The target is a bacterial 4-oxalocrotonate tautomerase domain-containing protein.

Target sequence: MPILDIEVVTRPGERLADGLAPALADALGEAFGAAPGRLWVRLRELPAERYAENGAGDERFHPVFVTVGEGTPPEGEALASRVARIAECVARITGRPADTVHVVLEPALRGRIAFGGKLST

Starting minibinder sequence: NRERDLKRLKRFLFVLNEQAQSLVASGVSREEFERKFEGLYEGFYEFTPKSKKKVFKAKAEEIREAALEELQ

Computed backbone of the complex, before any changes:
């Protein structure tokens, strides 16, 4: 079961749309073929003042970071394809440029994540 | 499930409208609005259930026209 933490760096005065989190969950669920309730999204805003890249002058950046945890992630080409599909889906639904959507993959969570106090196997 | 499909349709239309209104508030040109809205529309359309795509398209057009009117 995928769990995605999506962090959007916002412009001054920008607020993400109400309902964006459930919209992302539905779109990503469709993209993954996940059964209802089997893909979770956490959505966070990060003001651009709290995001920086080393060596940048006064330039401001507004990337989107997606951290993905799942019990048994795919490998090889299937993983690369999944990453590309996640980035595309997130970019389209958030209205952000696809080349600014960055995906970070957690190690496999099988045996390392518990749901309601029940360890996964 | 028809209830889940309808909820997704309403959710997608709500978010699309909010994003369109945000573009209007930001003061983008008509040309820039049309380009950005088309990208948002296509994204939501792709993930709209097949049974709801016709309704989504019709309602998204209403959203587009209302936003363009406000942009002027």
């Amino acid at each position: 079961m995928p769990i995605l933490d999506i962090e959007v760096v916002t412009r001054p005065g920008e607020r993400l749309a109400d309902g964006l989190a459930p919209a992302l969950a539905d779109a990503l669920g469709e993209a993954f073929g996940a059964a209802p309730g089997r893909l979770w999204v956490r959505l966070r805003e990060l003001p651009a003042e709290r995001y920086a890249e080393n060596g940048a002058g006064d330039e401001r950046f507004h990337p989107v970071f997606v951290t993905v945890g799942e019990g048994t992630p795919p490998e090889g080409e299937a993983l690369a394809s999944r990453v590309a599909r996640i980035a595309e889906c997130v970019a389209r639904i958030t209205g952000r440029p696809a080349d600014t959507v960055h995906v970070v993959l957690e190690p496999a969570l099988r045996g390392r994540i518990a749901f309601g106090g029940k360890l996964s196997t | 499930n028809r209830e889940r499909d309808l909820k997704r349709l309403k959710r997608f239309l709500f978010v699309l409208n909010e994003q369109a209104q945000s573009l209007v508030a930001s003061g983008v040109s008509r040309e820039e609005f049309e380009r950005k809205f088309e990208g948002l529309y296509e994204g939501f359309y792709e993930f709209t259930p097949k049974s709801k795509k016709k309704v989504f398209k019709a309602k998204a057009e209403e959203i587009r026209e209302a936003a363009l009117e406000e942009l002027q």

All structures and binding outcomes here are computational predictions, not measurements.

## Variant 1: Arg2→Glu

Arg2, at the start of the binder's first helix, makes no lasting contact with the target. In the Arg2→Glu variant, the predicted interaction is essentially preserved. Glutamate finds no partner either, which probably explains why the charge reversal matters so little. The starting design remains the template, the design on which the next variant is built.

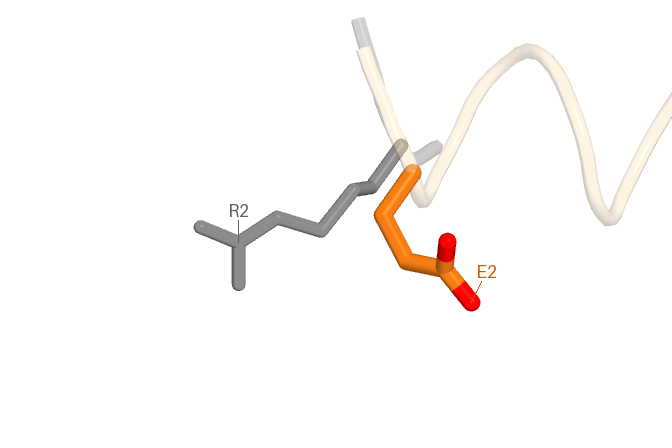
Arg2→Glu, with the old side chain in gray and the new in orange; target residues, blue in other close-ups, are too distant to be drawn. These views use one predicted model apiece and draw its polar contacts as dashes; the text counts only contacts that most of the models share.

## Variant 2: Glu46→Trp

Glu46, on the binder's second helix, forms a salt bridge with target Arg92 but also lies near the like charge of target Glu88. For Glu46→Trp, the predicted outcome is a loss of affinity. The variant cannot be placed reliably on the target. Trading the salt bridge for a bulky ring may cost more than relieving the repulsion gains.

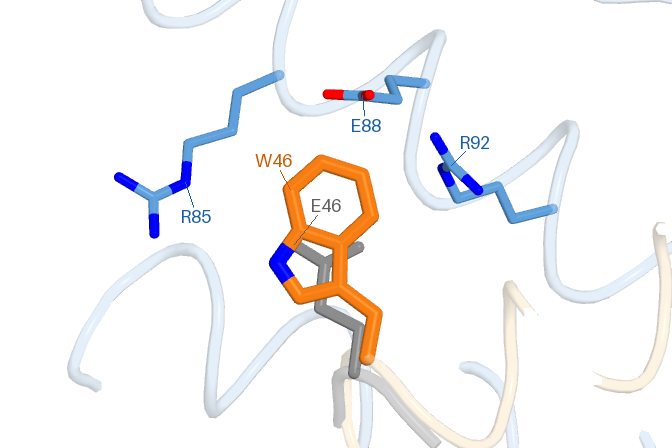
Glu46→Trp beside target Arg85, Glu88 and Arg92.

## Variant 3: Glu42→Pro

Binder Glu42, a turn earlier in helix 2, only grazes target Arg92. Following Glu42→Pro, the target is expected to be bound far more weakly than by the template. No convincing binding mode emerges. With so little contact to lose, the likely cause is the backbone: proline lacks the amide hydrogen a helix needs and tends to kink it.

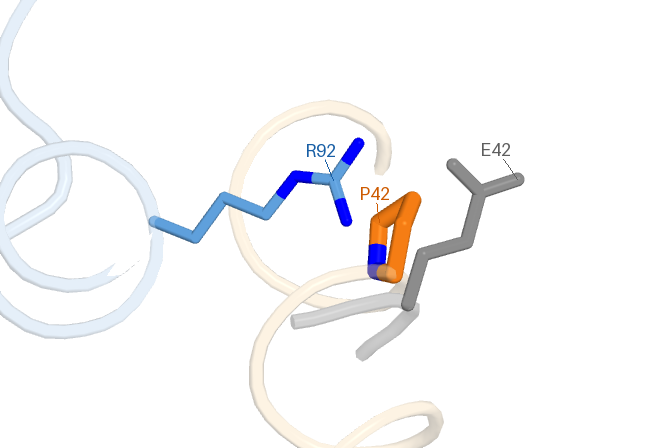
Glu42→Pro near target Arg92.

## Variant 4: Arg11→Phe

Arg11, in binder helix 1, lies against target Pro22, Ala23 and Asp26 and forms a salt bridge with the aspartate. The Arg11→Phe variant's modelled binding falls far short of the template's, and its position on the target is uncertain. Arginine presumably suits this spot because its flexible stem provides packing while its tip pairs with the acid, which a neutral ring cannot do.

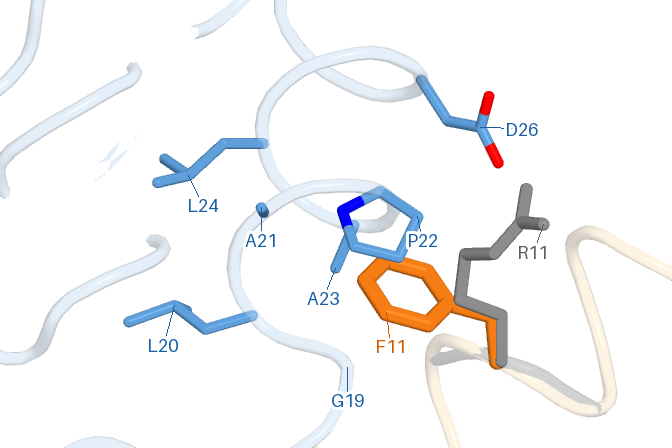
Arg11→Phe superimposed on the template's pose, with target residues including Pro22, Ala23 and Asp26.

## Variant 5: Arg8→His

Binder Arg8, also in helix 1, rests on target Asp26 and forms a salt bridge with target Glu30. In the Arg8→His variant, the computed interaction is weakened. Histidine keeps the Asp26 contact but loses the bridge, probably because it is shorter and mostly uncharged.

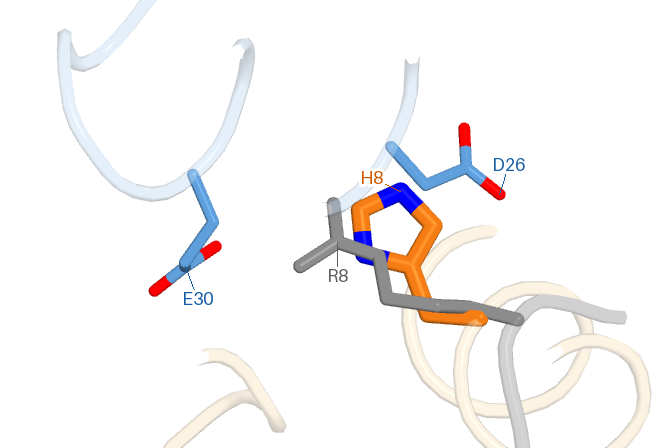
Arg8→His with target Asp26 and Glu30.

## Variant 6: Val15→Ala + Glu42→Ala + Glu46→Trp

Val15, in binder helix 1, sits against target Gly19 and Leu20, while binder Glu42 brushes target Arg92 and Glu46 pairs with it. For these three mutations, the prediction is a large loss of affinity, with no well-defined complex. Glu46→Trp is already unfavorable alone. Shrinking Val15 may add a packing defect, but its effect cannot be separated from that of Glu42→Ala.

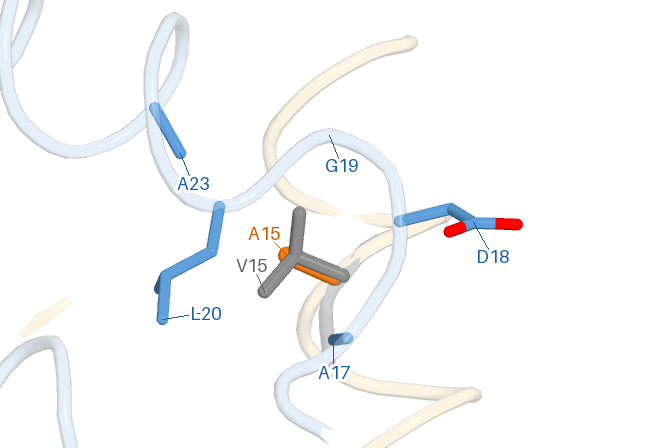
Val15→Ala superimposed on the template's pose, with target residues including Gly19, Leu20 and Ala23.

## Variant 7: Ser22→Gly

Ser22, late in binder helix 1, has no consistent partner on the target. Following Ser22→Gly, the target is predicted to be bound better than by the template. Glycine has no partner either, so the contacts do not explain the gain. This variant becomes the template.

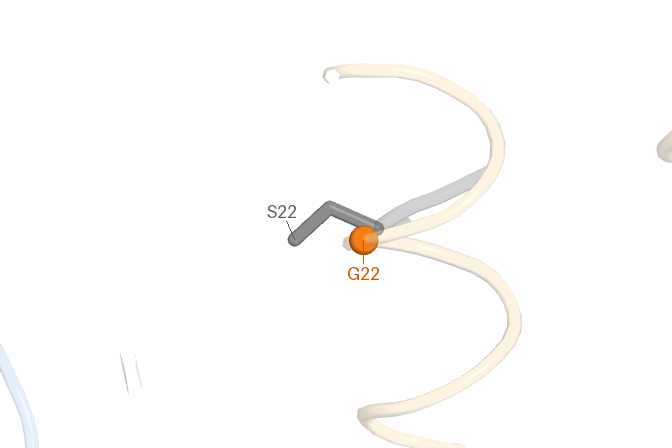
Ser22→Gly, with no target residue near enough to be drawn.

## Variant 8: Arg11→Leu + Leu40→Glu + Phe47→Leu

Binder Arg11 pairs with target Asp26. In binder helix 2, Leu40 touches target Gly95, and Phe47 nestles among target Ala27, Glu30, Ala31, Arg85, Cys89 and Ile93. In predicted binding, the triple variant greatly underperforms the template, and no dependable placement is found. A lost salt bridge, a charge at a nonpolar contact and a smaller side chain at position 47 could each contribute.

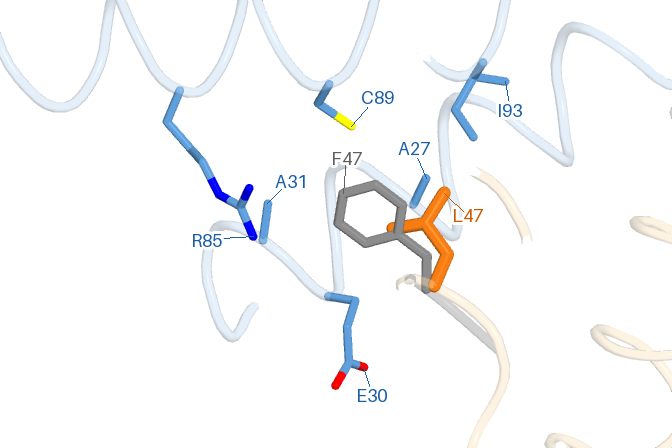
Phe47→Leu among target Ala27, Glu30, Ala31, Arg85, Cys89 and Ile93.

## Variant 9: Phe14→Leu

Phe14, in binder helix 1, leans on Asp18 in a target loop. In the Phe14→Leu variant, the modelled interaction is weakened. Leucine makes no persistent contact, suggesting that hydrophobicity is insufficient here without the reach and flat face of the ring.

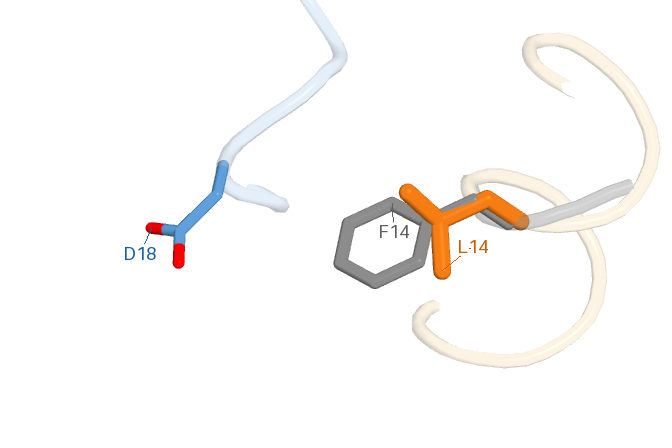
Phe14→Leu beside target Asp18.

## Variant 10: Phe14→Glu

The same binder ring, resting on target Asp18, now gives way to an acid. For Phe14→Glu, the predicted outcome is a loss of affinity. Glutamate also fails to hold the contact. Repulsion from Asp18 may play a part, but the similar result with leucine points to the missing ring as the common cause.

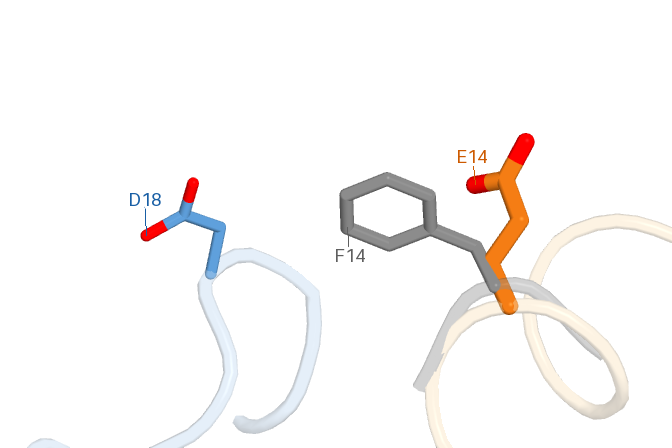
Phe14→Glu beside target Asp18.

## Variant 11: Phe44→Ser

Phe44, in binder helix 2, makes a hydrophobic contact with target Ile93. Following Phe44→Ser, the target is expected to be bound much less well than by the template. The binder has no clear bound orientation. A small polar serine probably leaves a gap against Ile93 and may also loosen the binder's own core.

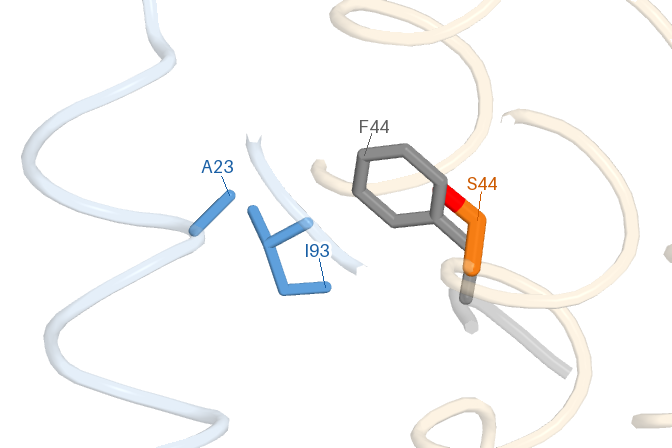
Phe44→Ser with target Ala23 and Ile93.

## Variant 12: Phe12→Tyr + Val15→Ala + Glu65→Ala

In binder helix 1, Phe12 covers target Ala23, Asp26 and Ala27, and Val15 meets target Gly19 and Leu20. Glu65, in binder helix 3, makes no regular contact. This variant's computed binding falls far below the template's, leaving no trustworthy arrangement to inspect. The two interface mutations are the likelier causes, one adding a hydroxyl near small nonpolar residues and the other removing packing, though neither is isolated.

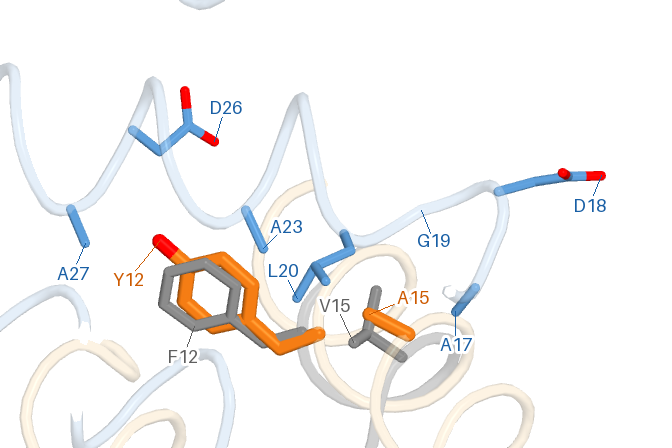
Phe12→Tyr + Val15→Ala, with target residues including Gly19, Leu20, Ala23, Asp26 and Ala27.

## Variant 13: Arg8→Leu

The template's Arg8 still lies on target Asp26 and pairs with target Glu30. In the Arg8→Leu variant, the predicted interaction is weakened. Leucine touches both acids but cannot form a salt bridge, and binder Phe47 loses its own contact with Glu30. As with histidine, packing alone seems a poor substitute for arginine's charge pair.

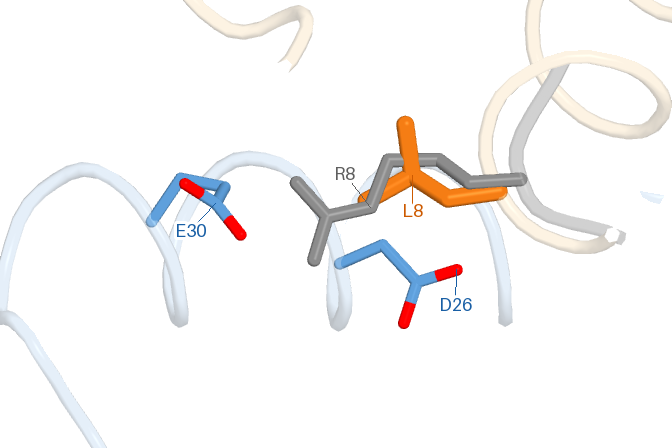
Arg8→Leu with target Asp26 and Glu30.

## Variant 14: Phe14→Lys + Glu18→Ala + Gln19→Asn

All three positions lie in binder helix 1. Phe14 rests on target Asp18, while Glu18 touches target Ala17 and hydrogen-bonds to the Asp18 backbone, close to that residue's like charge. Gln19 hydrogen-bonds to the backbone of target Ile93. For this combination, the predicted outcome is a large loss of affinity, and the bound geometry is unresolved. Losing the ring at position 14 is unfavorable in both single variants, and asparagine may be too short to reach Ile93, but the individual shares are unknown.

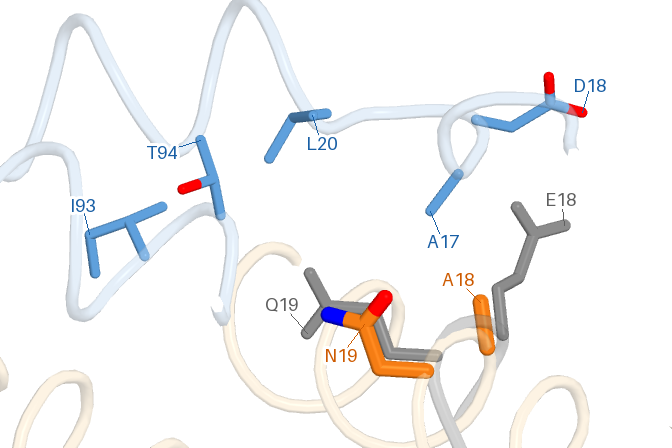
Glu18→Ala + Gln19→Asn with target Ala17, Asp18, Leu20, Ile93 and Thr94.

## Variant 15: Phe44→Trp

Here binder Phe44, which contacts target Ile93, is exchanged for a larger aromatic. Following Phe44→Trp, the target is predicted to be bound about as well as by the template. Tryptophan keeps Ile93 and also reaches target Leu20 and Ala23, but binder Arg4 loses target Pro36 and binder Phe47 loses target Arg85. These changes may cancel. Taken with the serine result, this suggests that the site needs hydrophobic bulk but allows some variety. The template keeps phenylalanine.

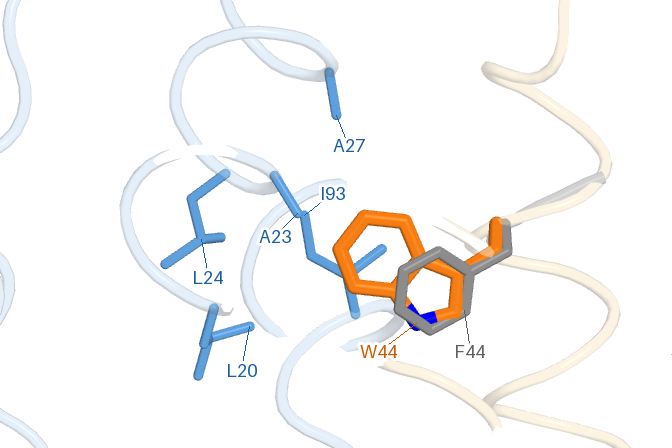
Phe44→Trp with target Leu20, Ala23, Leu24, Ala27 and Ile93.

## Variant 16: Arg8→Lys + Phe12→Tyr + Ser26→Ala

In binder helix 1, Arg8 pairs with target Glu30, Phe12 lies across target Ala23, Asp26 and Ala27, and Ser26 has no stable contact. In modelled binding, this variant greatly underperforms the template, and it does not dock convincingly. Since lysine keeps the charge and Phe12→Tyr also appears in variant 12, suspicion falls on the tyrosine, although it is not tested alone.

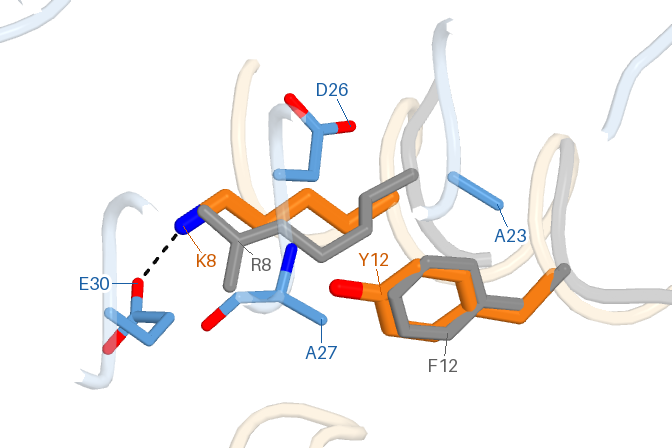
Arg8→Lys + Phe12→Tyr with target Ala23, Asp26, Ala27 and Glu30.

## Variant 17: Phe12→Met

This time the only change is at binder Phe12, over target Ala23, Asp26 and Ala27. In the Phe12→Met variant, the predicted interaction is greatly weakened, and no new contacts can be assigned with confidence. The two alanines probably leave a shallow patch on the target helix that a broad, rigid ring covers better than a slim, flexible chain.

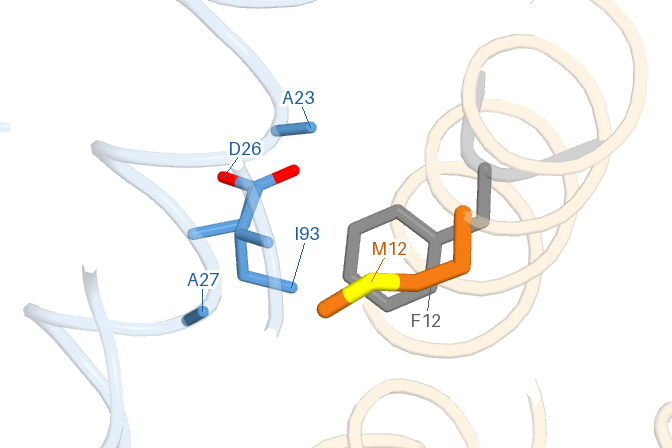
Phe12→Met with target Ala23, Asp26, Ala27 and Ile93.

## Variant 18: Gly39→Phe

Gly39, in binder helix 2, scarcely reaches target Arg92. For Gly39→Phe, the predicted outcome is a large gain of affinity. Phe39 settles against target Ala91, Arg92 and Gly95 and makes a backbone hydrogen bond to Arg92. Binder Gln19 also gains a hydrogen bond to the backbone of target Thr94. The ring probably fills unused space at the end of the target helix, and replacing glycine may steady the binder's helix too. This variant becomes the template.

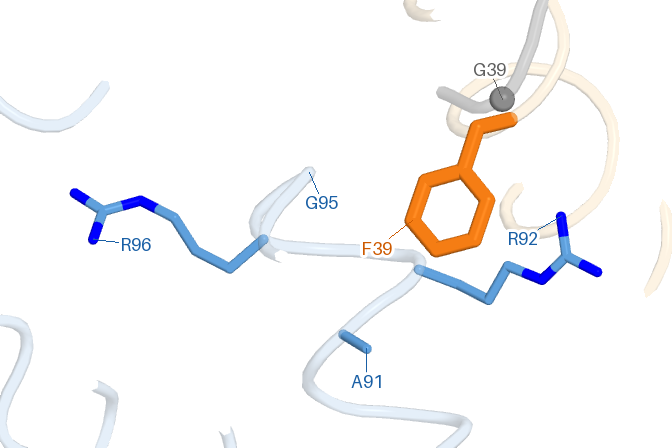
Gly39→Phe with target Ala91, Arg92, Gly95 and Arg96.

## Variant 19: Glu18→Ala + Lys36→Arg + Leu40→Met

Binder Glu18 touches target Ala17. In binder helix 2, Lys36 has no lasting contact and Leu40 meets target Gly95. Following these three mutations, the target is expected to be bound better than by the template.

Ala18 only skims Ala17, Arg36 just reaches Gly95, and Met40 keeps the Gly95 packing. Binder Gln19 loses its bond to target Thr94, and binder Phe39 no longer touches Gly95. These contacts do not readily explain the gain. Removing an acid near target Asp18 might help, but no single mutation can be credited. All three are carried forward.

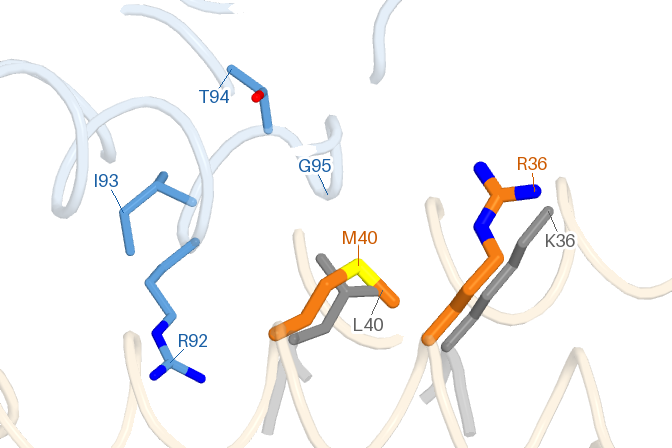
Lys36→Arg + Leu40→Met with target Arg92, Ile93, Thr94 and Gly95.

## What the predictions favor

Variant 19 is the best design overall, with predicted binding far better than that of the starting design. It carries Glu18→Ala + Ser22→Gly + Lys36→Arg + Gly39→Phe + Leu40→Met, and its interface is modelled with confidence.

Final sequence: NRERDLKRLKRFLFVLNAQAQGLVASGVSREEFERRFEFMYEGFYEFTPKSKKKVFKAKAEEIREAALEELQ

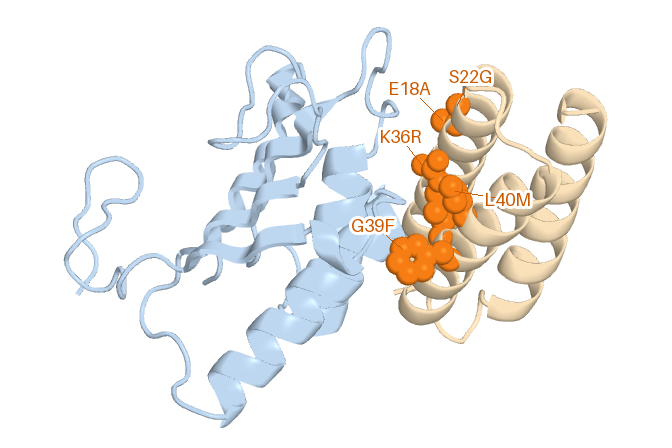
The whole final complex, with the target in pale blue, the binder in pale orange and the side chains that differ from the start as orange spheres.

On binder helix 1, the predictions favor arginines at positions 8 and 11 to pair with target Glu30 and Asp26, and phenylalanines at 12 and 14 to cover the target's Ala23 and Ala27 patch and its Asp18. Val15 against target Gly19 and Leu20, and Gln19 bonded to the backbone of target Ile93, look worth keeping, though both are changed only in combinations.

On binder helix 2, they favor large aromatics: phenylalanine at 39 against target Ala91 and Arg92, and phenylalanine or tryptophan at 44 against target Ile93. Phe47 spans both target helices and probably matters too, although no variant isolates it. Acids suit the neighboring target arginines, with binder Glu42 pairing with Arg92 and binder Glu46 with Arg85 in the final model.

The predictions argue against exchanging salt bridges for neutral packing, replacing the interface rings with smaller or more flexible side chains, and putting proline within helix 2. Tyrosine at binder position 12 is suspect as well. They most favor keeping the charge pairs and rings in place while adding an aromatic side chain where, as at position 39, the binder faces the target with room to spare.